# Designing a minibinder against RimM

How can a small protein grip a surface where greasy side chains sit beside acidic ones and exposed loop backbone? It must cover the nonpolar patches without stranding the polar groups. That is the problem posed by ribosome maturation factor RimM from Congregibacter. All structures and binding outcomes here are computed, with no experimental measurements.

Target sequence: MLLAGKITGAYGIKGWVKVQVFTDPPDNFFAFRHHQVLRRGQLETIELVDGRSQGKGWVARVVGVDNRTDAELLRGTEIWVPQSELPVLASDEYYWHQLQGLQVWCEHGEQRLLLGEVDHLLETGANDVLVLRSSEGSIDERERLIPYLPDSVVLAVDTEAGTMTVNWHPED

Starting binder: QHFRKPRRKEFSVEEYVRLFEKHKRELEREYDNLLPSERERFREYVERYKRIPREEIRENELFFEKFFVLYAAVQRRLRRRRRR

In silico complex, binder last:
């Protein structure tokens, strides 16, 4: 199960809610067929309909909720979706969560050097940037910023082995 | 977050030039706040940029991308410094 969104309050008086979505593009949130909420340690289905953008955010109607008072009771509710419903990406495409934690290697001469592990990605307004932190066995303790450029910089990603290979000089 | 793919954008020659010039002006404004190593790298990028004719910009895309990484690193460091 993946955390996909959060109800941030009621919208209007007829049982609609405001939803903060964590999907990209945001519309993908509403393409999932099975939205679930955690109640008393159990996942329970919540049915959302008529999802649409509103201002800077999103709104949806919750089936079975028809007034503002009940909609407000949902504030803070986290919405989960099955990983199995994620759109299947092309073989050379990855979600951010698939890249986080990968051990990043470069080749320098005849040696393969560990630069660190992917800590997170950084939005810059240009190409996204891999932010690496040092990891056990890495060549040093430096933080590294590596642009995510498939083929020219990111040569290979192996999510099963937990590795990424980059064309990047250790001193860059 | 869990659902995002890394953004990859192919820049036109015009976009590379525009972004380089924009970031260059911003780093010039922050010059006194740059570390000595950042100043040295910045000056090297500016000097090399002067030697790249417009028709060769596509062949030098990695140079531009590395400069954008320097810019991002500087901005990230300056934001951290202000929060302290």
């Amino acid at each position: 199960m993946l955390l996909a969104g959060k109800i941030t309050g009621a919208y209007g008086i007829k049982g609609w809610v405001k939803v903060q979505v964590f999907t990209d593009p945001p519309d993908n949130f509403f393409a999932f067929r099975h939205h679930q909420v955690l109640r008393r340690g159990q996942l329970e289905t919540i049915e959302l309909v008529d999802g649409r953008s509103q201002g800077k955010g999103w709104v949806a109607r919750v089936v079975g909720v028809d007034n503002r008072t009940d909609a407000e009771l949902l504030r803070g509710t986290e919405i989960w979706v099955p990983q199995s419903e994620l759109p299947v990406l092309a073989s050379d495409e990855y979600y951010w969560h698939q890249l986080q934690g990968l051990q990043v290697w470069c080749e320098h001469g005849e040696q393969r050097l560990l630069l660190g592990e992917v800590d997170h990605l950084l939005e810059t307004g240009a190409n996204d940037v891999l932010v690496l932190r040092s990891s056990e066995g890495s060549i040093d303790e430096r933080e590294r910023l590596i642009p995510y450029l498939p083929d020219s910089v990111v040569l290979a990603v192996d999510t099963e082995a937990g590795t990424m290979t980059v064309n990047w000089h250790p001193e860059d | 977050q869990h659902f995002r793919k890394p953004r990859r954008k192919e820049f036109s020659v015009e976009e590379y030039v525009r972004l380089f010039e924009k970031h260059k002006r911003e780093l010039e404004r922050e010059y006194d706040n740059l570390l000595p190593s950042e100043r040295e790298r910045f000056r090297e990028y500016v000097e090399r940029y002067k030697r790249i004719p417009r028709e060769e910009i596509r062949e030098n895309e990695l140079f531009f991308e590395k400069f954008f990484v320097l810019y991002a690193a500087v901005q990230r460091r300056l934001r951290r410094r202000r929060r302290r």

The 84-residue binder meets RimM mainly through its N-terminal loop and third helix. Each variant is compared with the template, the best design so far.

## 1. R7G and H23Y

Problem: Do R7G and H23Y make the binder bind RimM better?

Solution: Yes, predicted binding goes up, and this variant becomes the template. Loop position 7 loses its backbone hydrogen bonds with target D128, while Y23 in helix 1 only grazes target G125 and A126. The benefit may be indirect: binder K5 gains a salt bridge to target E93, and binder F68 meets target A126.

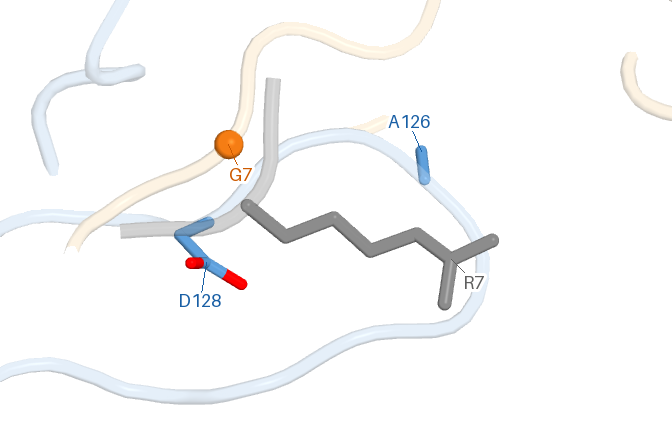
R7G near target A126 and D128, with the old side chain gray, the new residue orange and the target's residues blue. Dashes in these pictures mark polar contacts in a single prediction; the description keeps to bonds found in a majority of the models.

## 2. P6Y and E65K

Problem: Is binding better with P6Y and E65K?

Solution: No, it is predicted to be far worse. In the template, loop residue P6 nestles among target W96, L99, L121 and Y148, and E65 in helix 3 hydrogen-bonds to target N127. The variant cannot be placed reliably, so crowding by tyrosine and disruption by charge reversal remain guesses.

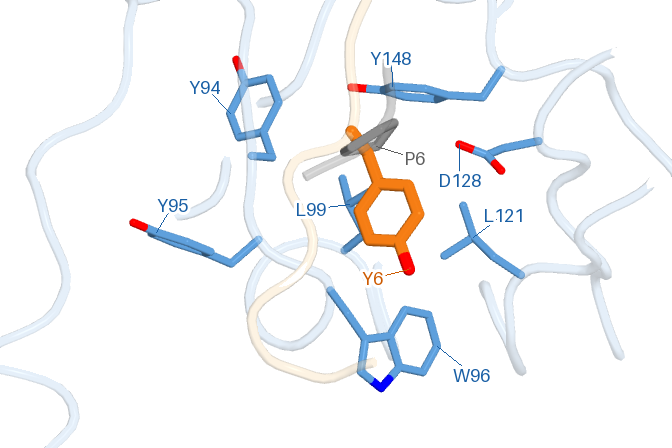
P6Y among target W96, L99, L121 and Y148.

## 3. K5L and F11Y

Problem: Do K5L and F11Y compromise binding relative to the template?

Solution: Yes, modelled binding falls sharply. Loop position 5 trades target L89 and the E93 salt bridge for contact with Y95. Binder F11 rests on target A126, whereas tyrosine merely brushes it, perhaps because its hydroxyl is hard to accommodate.

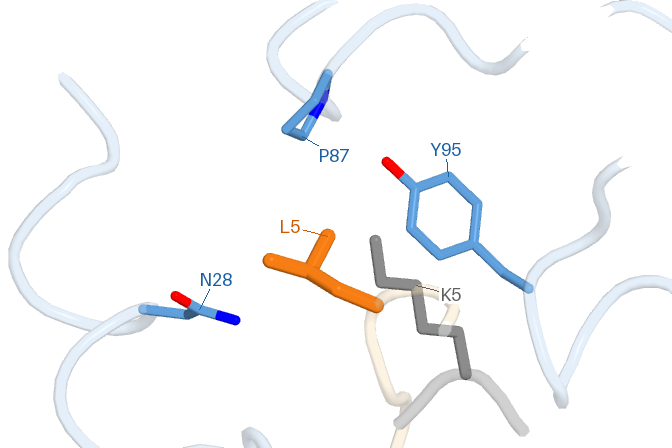
K5L near target N28, P87 and Y95, with the old binder laid onto the new pose.

## 4. R4K and R76P

Problem: Do R4K and R76P strengthen binding?

Solution: No, the variant is predicted to bind worse. Lysine at loop position 4 keeps the salt bridge to target E123 but loses the one to D24. Proline at binder position 76 removes the bridge to target E143 and, lacking an amide hydrogen, may disturb helix 3.

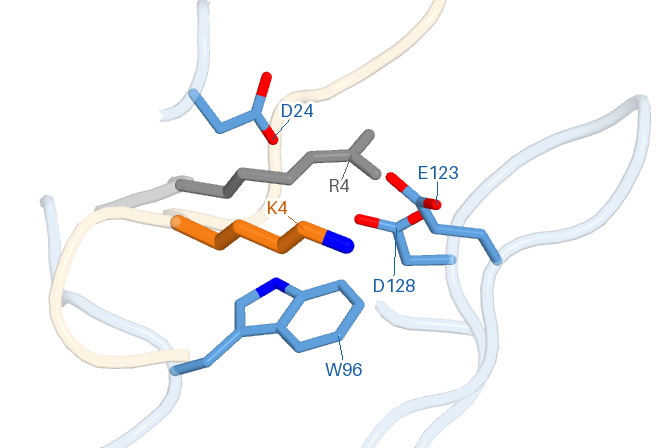
R4K beside target D24, W96 and E123.

## 5. Q1K and A72L

Problem: Does the binder hold RimM better with Q1K and A72L?

Solution: No, computed binding is about the same, so the template stays. The binder's terminal K1 adds a salt bridge to target E123, and L72 in helix 3 reaches target V129 and L145. The contacts do not explain why these additions bring no gain.

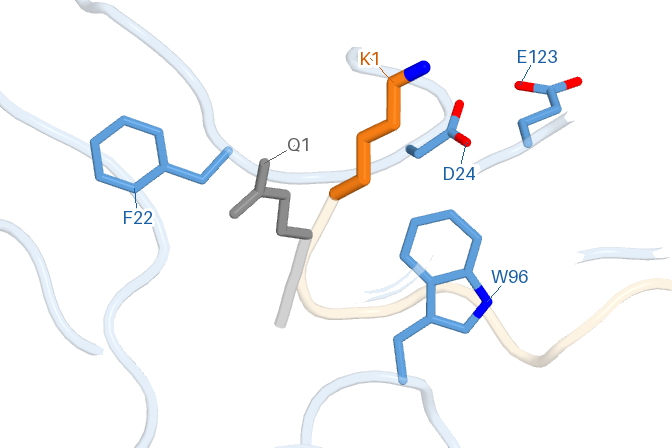
Q1K near target F22, D24, W96 and E123.

## 6. P6A and R8K

Problem: Do P6A and R8K weaken binding?

Solution: No, they are a predicted improvement, and both carry forward. Alanine at loop position 6 gives up several nonpolar contacts but forms a backbone hydrogen bond with target Y94, plausibly using the amide hydrogen that proline lacks. Binder K8 lies against target P150, where arginine makes a hydrogen bond. Neither substitution can be credited alone.

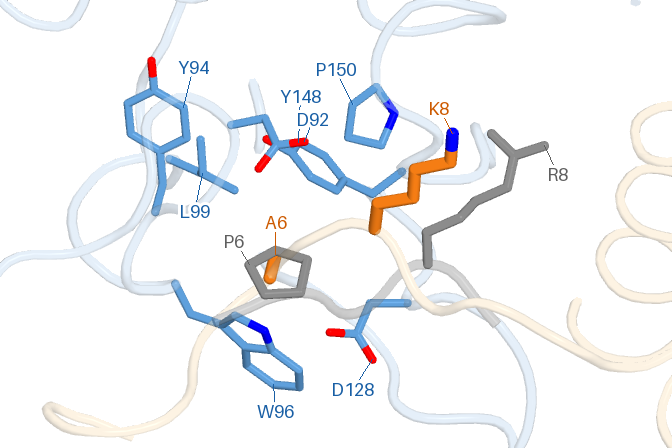
P6A and R8K with target Y94, W96, Y148 and P150.

## 7. K5A and F68Y

Problem: Do K5A and F68Y improve binding?

Solution: No, predicted binding stays about level, and neither is kept. Binder A5 still touches target L89 and Y95, although a hydrogen bond to W96 disappears. In helix 3, either aromatic ring rests on target A126. The preserved packing may explain the tie.

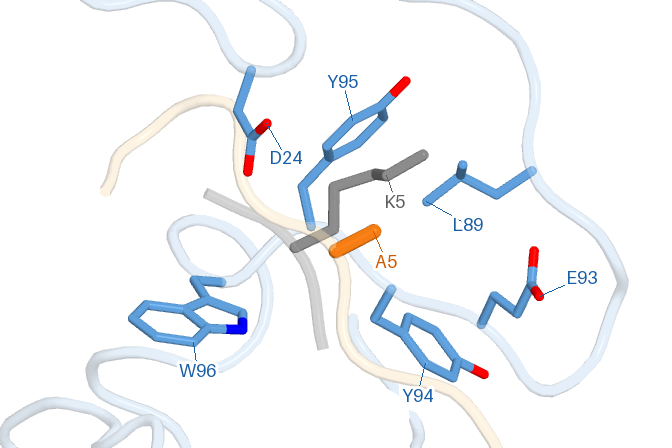
K5A beside target L89, Y95 and W96.

## 8. A6V and Y23L

Problem: Is binding tighter with A6V and Y23L?

Solution: No, it is modelled as about the same, and the template stands. Binder V6 keeps the backbone bond to target Y94 and adds packing that includes W96 and L121. Binder L23 loses tyrosine's hydrogen bond to the backbone of target T124. Gain and loss may cancel.

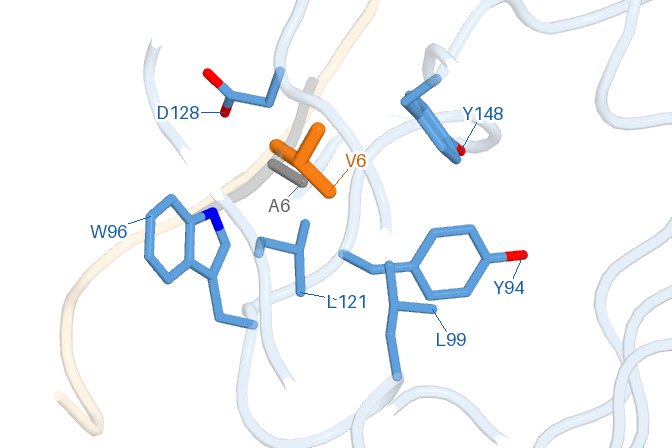
A6V among target Y94, W96, L121 and Y148.

## 9. K5L and R76Q

Problem: Do K5L and R76Q compromise binding?

Solution: Yes, predicted binding is weaker. Binder L5 retains contact with target L89 and Y95 but loses the hydrogen bond to W96. Binder Q76 leaves target L122 and reduces the E143 salt bridge to a hydrogen bond, suggesting that positive charge helps here.

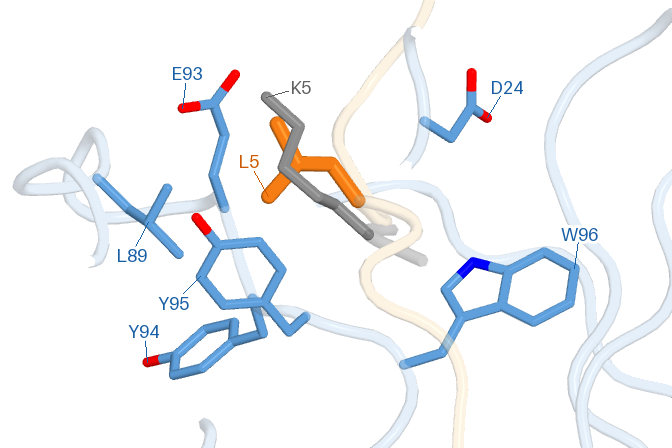
K5L near target L89, Y95 and W96.

## 10. F11L and F68M

Problem: Do F11L and F68M make the binder bind better?

Solution: Yes, computed binding rises, and both join the template. Loop residue L11 keeps contact with target A126, while position 68 in helix 3 shifts from A126 to target T124. Binder L19 now meets target G125, and binder E65 bonds to the backbone of target N127. Slimmer side chains may let this target loop settle closer.

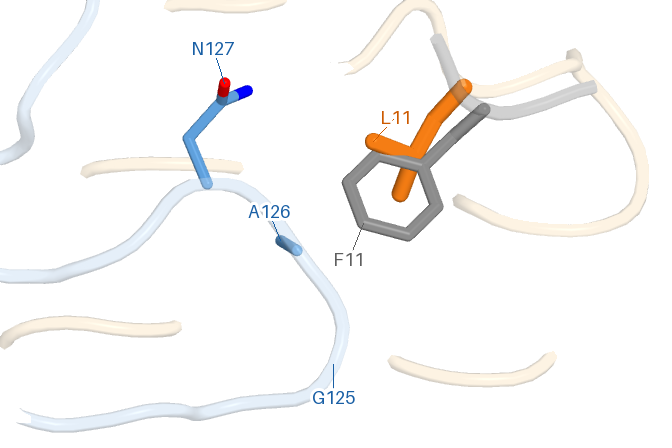
F11L beside target G125, A126 and N127.

## 11. R4D and E65K

Problem: Does the binder fare better with R4D and E65K?

Solution: No, its predicted binding is far worse. Both substitutions reverse a charge: the template's R4 pairs with target E123, and its E65 hydrogen-bonds to target N127. Aspartate may be repelled, and lysine cannot accept hydrogen bonds, but no trustworthy bound structure emerges to confirm either explanation.

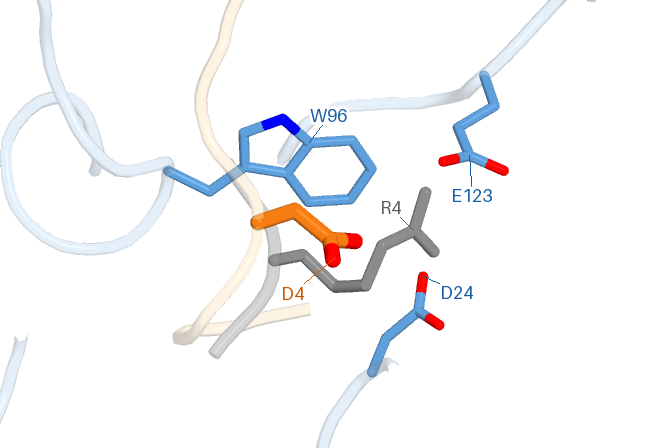
R4D near target D24, W96 and E123.

## 12. Q1M and E65Y

Problem: Do Q1M and E65Y cost the template any affinity?

Solution: Yes, the predicted loss is large. Binder position 1 hardly engages RimM either way. Binder Y65 still lies against target N127 and L149 but loses glutamate's hydrogen bonds to N127, which seems the likelier cause.

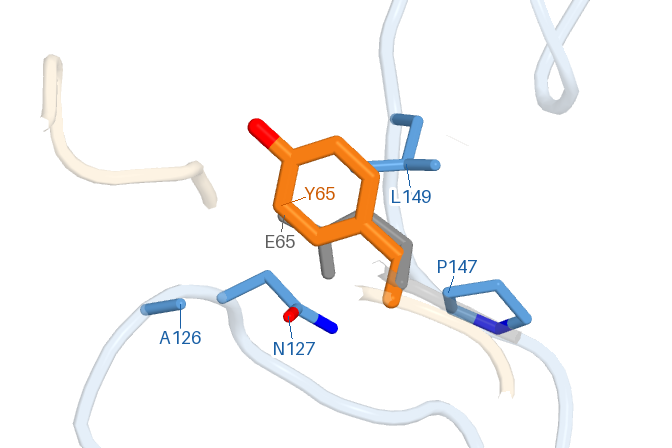
E65Y beside target N127, P147 and L149.

## 13. F3L and R4L

Problem: Do F3L and R4L tighten binding?

Solution: No, modelled binding stays about the same, and neither is adopted. Binder L3 keeps target L2 and T23 but leaves A4, F32, V81 and L86. Binder L4 loses the salt bridge to target E123 while preserving its packing and backbone bond with W96. The contacts leave unclear why these losses are tolerated.

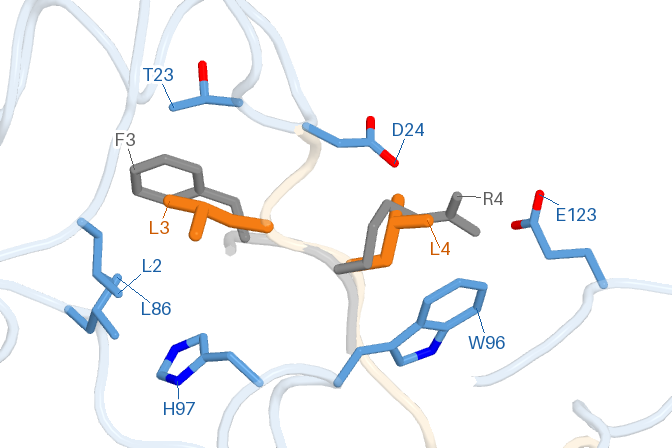
F3L and R4L with target L2, T23, W96 and E123.

## 14. Q1N and K8S

Problem: Is binding better with Q1N and K8S?

Solution: No, it is computed to be far worse. Binder N1 gains packing against target W96, while the short S8 keeps target P150 but loses L149. Neighboring binder K9 also stops packing against target N127. These modest changes do not fully explain so large a drop.

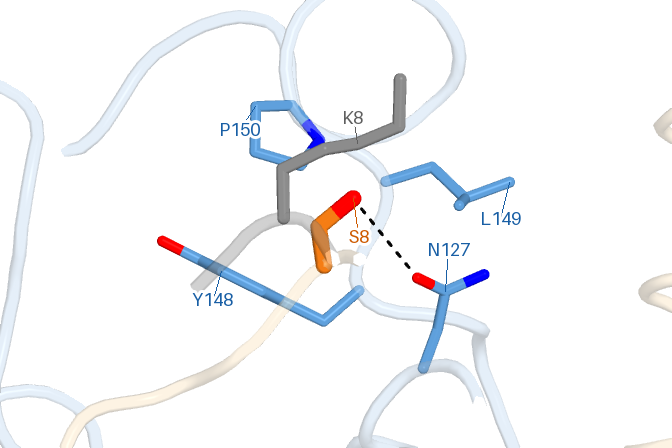
K8S near target N127, L149 and P150.

## 15. K9R and Y16Q

Problem: Do K9R and Y16Q impair binding?

Solution: Yes, predicted binding declines. Loop position 9 loses its hold on target N127, with arginine bonding to the backbone of G125 and A126. In helix 1, Q16 loses tyrosine's faint contact with target N127. Looser engagement of that asparagine may be responsible.

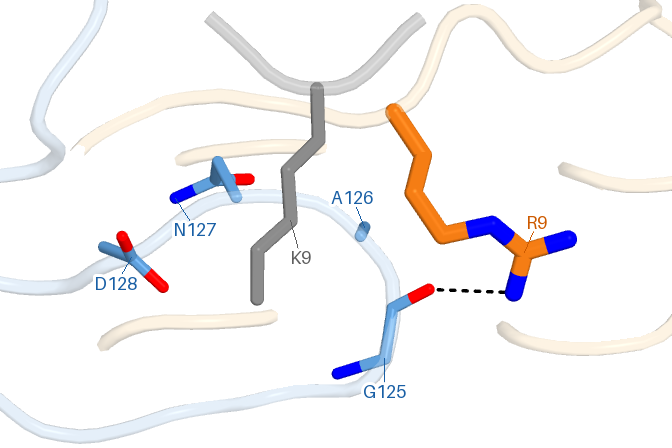
K9R beside target G125, A126 and N127.

## 16. E65Q and V69N

Problem: Do E65Q and V69N make binding stronger?

Solution: No, predicted binding is far weaker. In helix 3, Q65 loses the hydrogen bonds to target N127. Binder N69 gains a bond to the backbone of target L145, but loses V129 and puts a polar amide on a greasy patch. Either substitution could contribute.

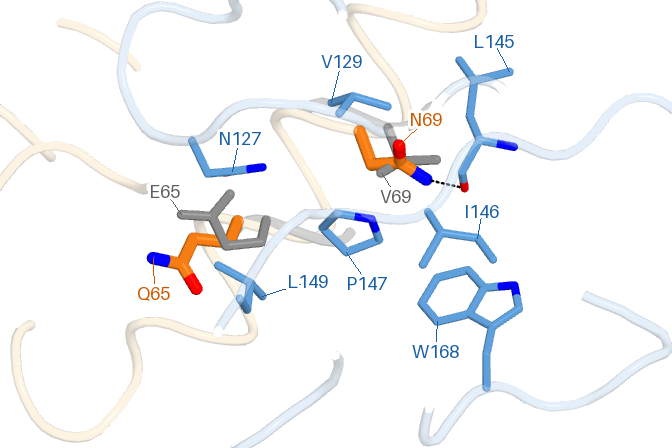
V69N and E65Q with target N127, V129, L145 and P147.

## What RimM wants from a binder

The best design is variant 10, carrying P6A, R7G, R8K, F11L, H23Y and F68M. It is predicted to bind far better than the start, with a confidently modelled interface.

Final binder: QHFRKAGKKELSVEEYVRLFEKYKRELEREYDNLLPSERERFREYVERYKRIPREEIRENELFFEKFMVLYAAVQRRLRRRRRR

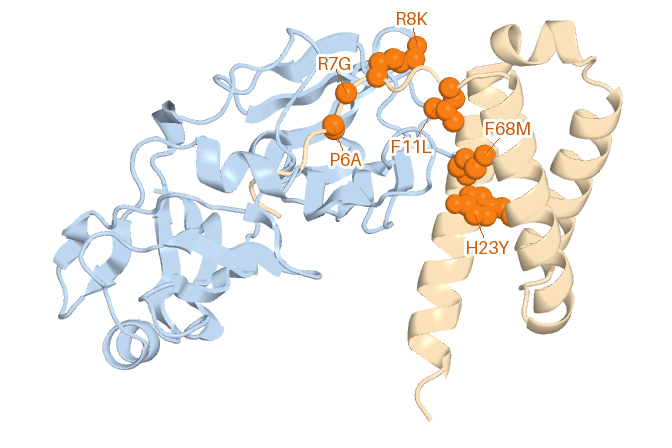
The final complex, with the target pale blue, the binder pale orange and side chains that differ from the start as orange spheres.

Because substitutions come in pairs, preferences at single positions are inferences. In the binder's loop, the predictions favor backbone pairing from positions 4 and 6 to target W96 and Y94, with alanine or valine at 6, glycine at 7 and lysines at 8 and 9. Leucines at 3 and 4 appear tolerated, as does alanine at 5. Around target T124 to A126, they favor the binder's nonpolar L11, L19 and M68, alongside a hydrogen-bonding Y23.

On helix 3, the predictions favor glutamate at 65 for target N127, a nonpolar valine at 69 for target V129, L145 and P147, and arginine at 76 for target E143. They argue most consistently against replacing binder E65, since every such variant fares far worse. They also caution against a bulky ring at binder position 6, an acid at 4, leucine at 5, serine at 8, a polar group at 69 and loss of charge at 76.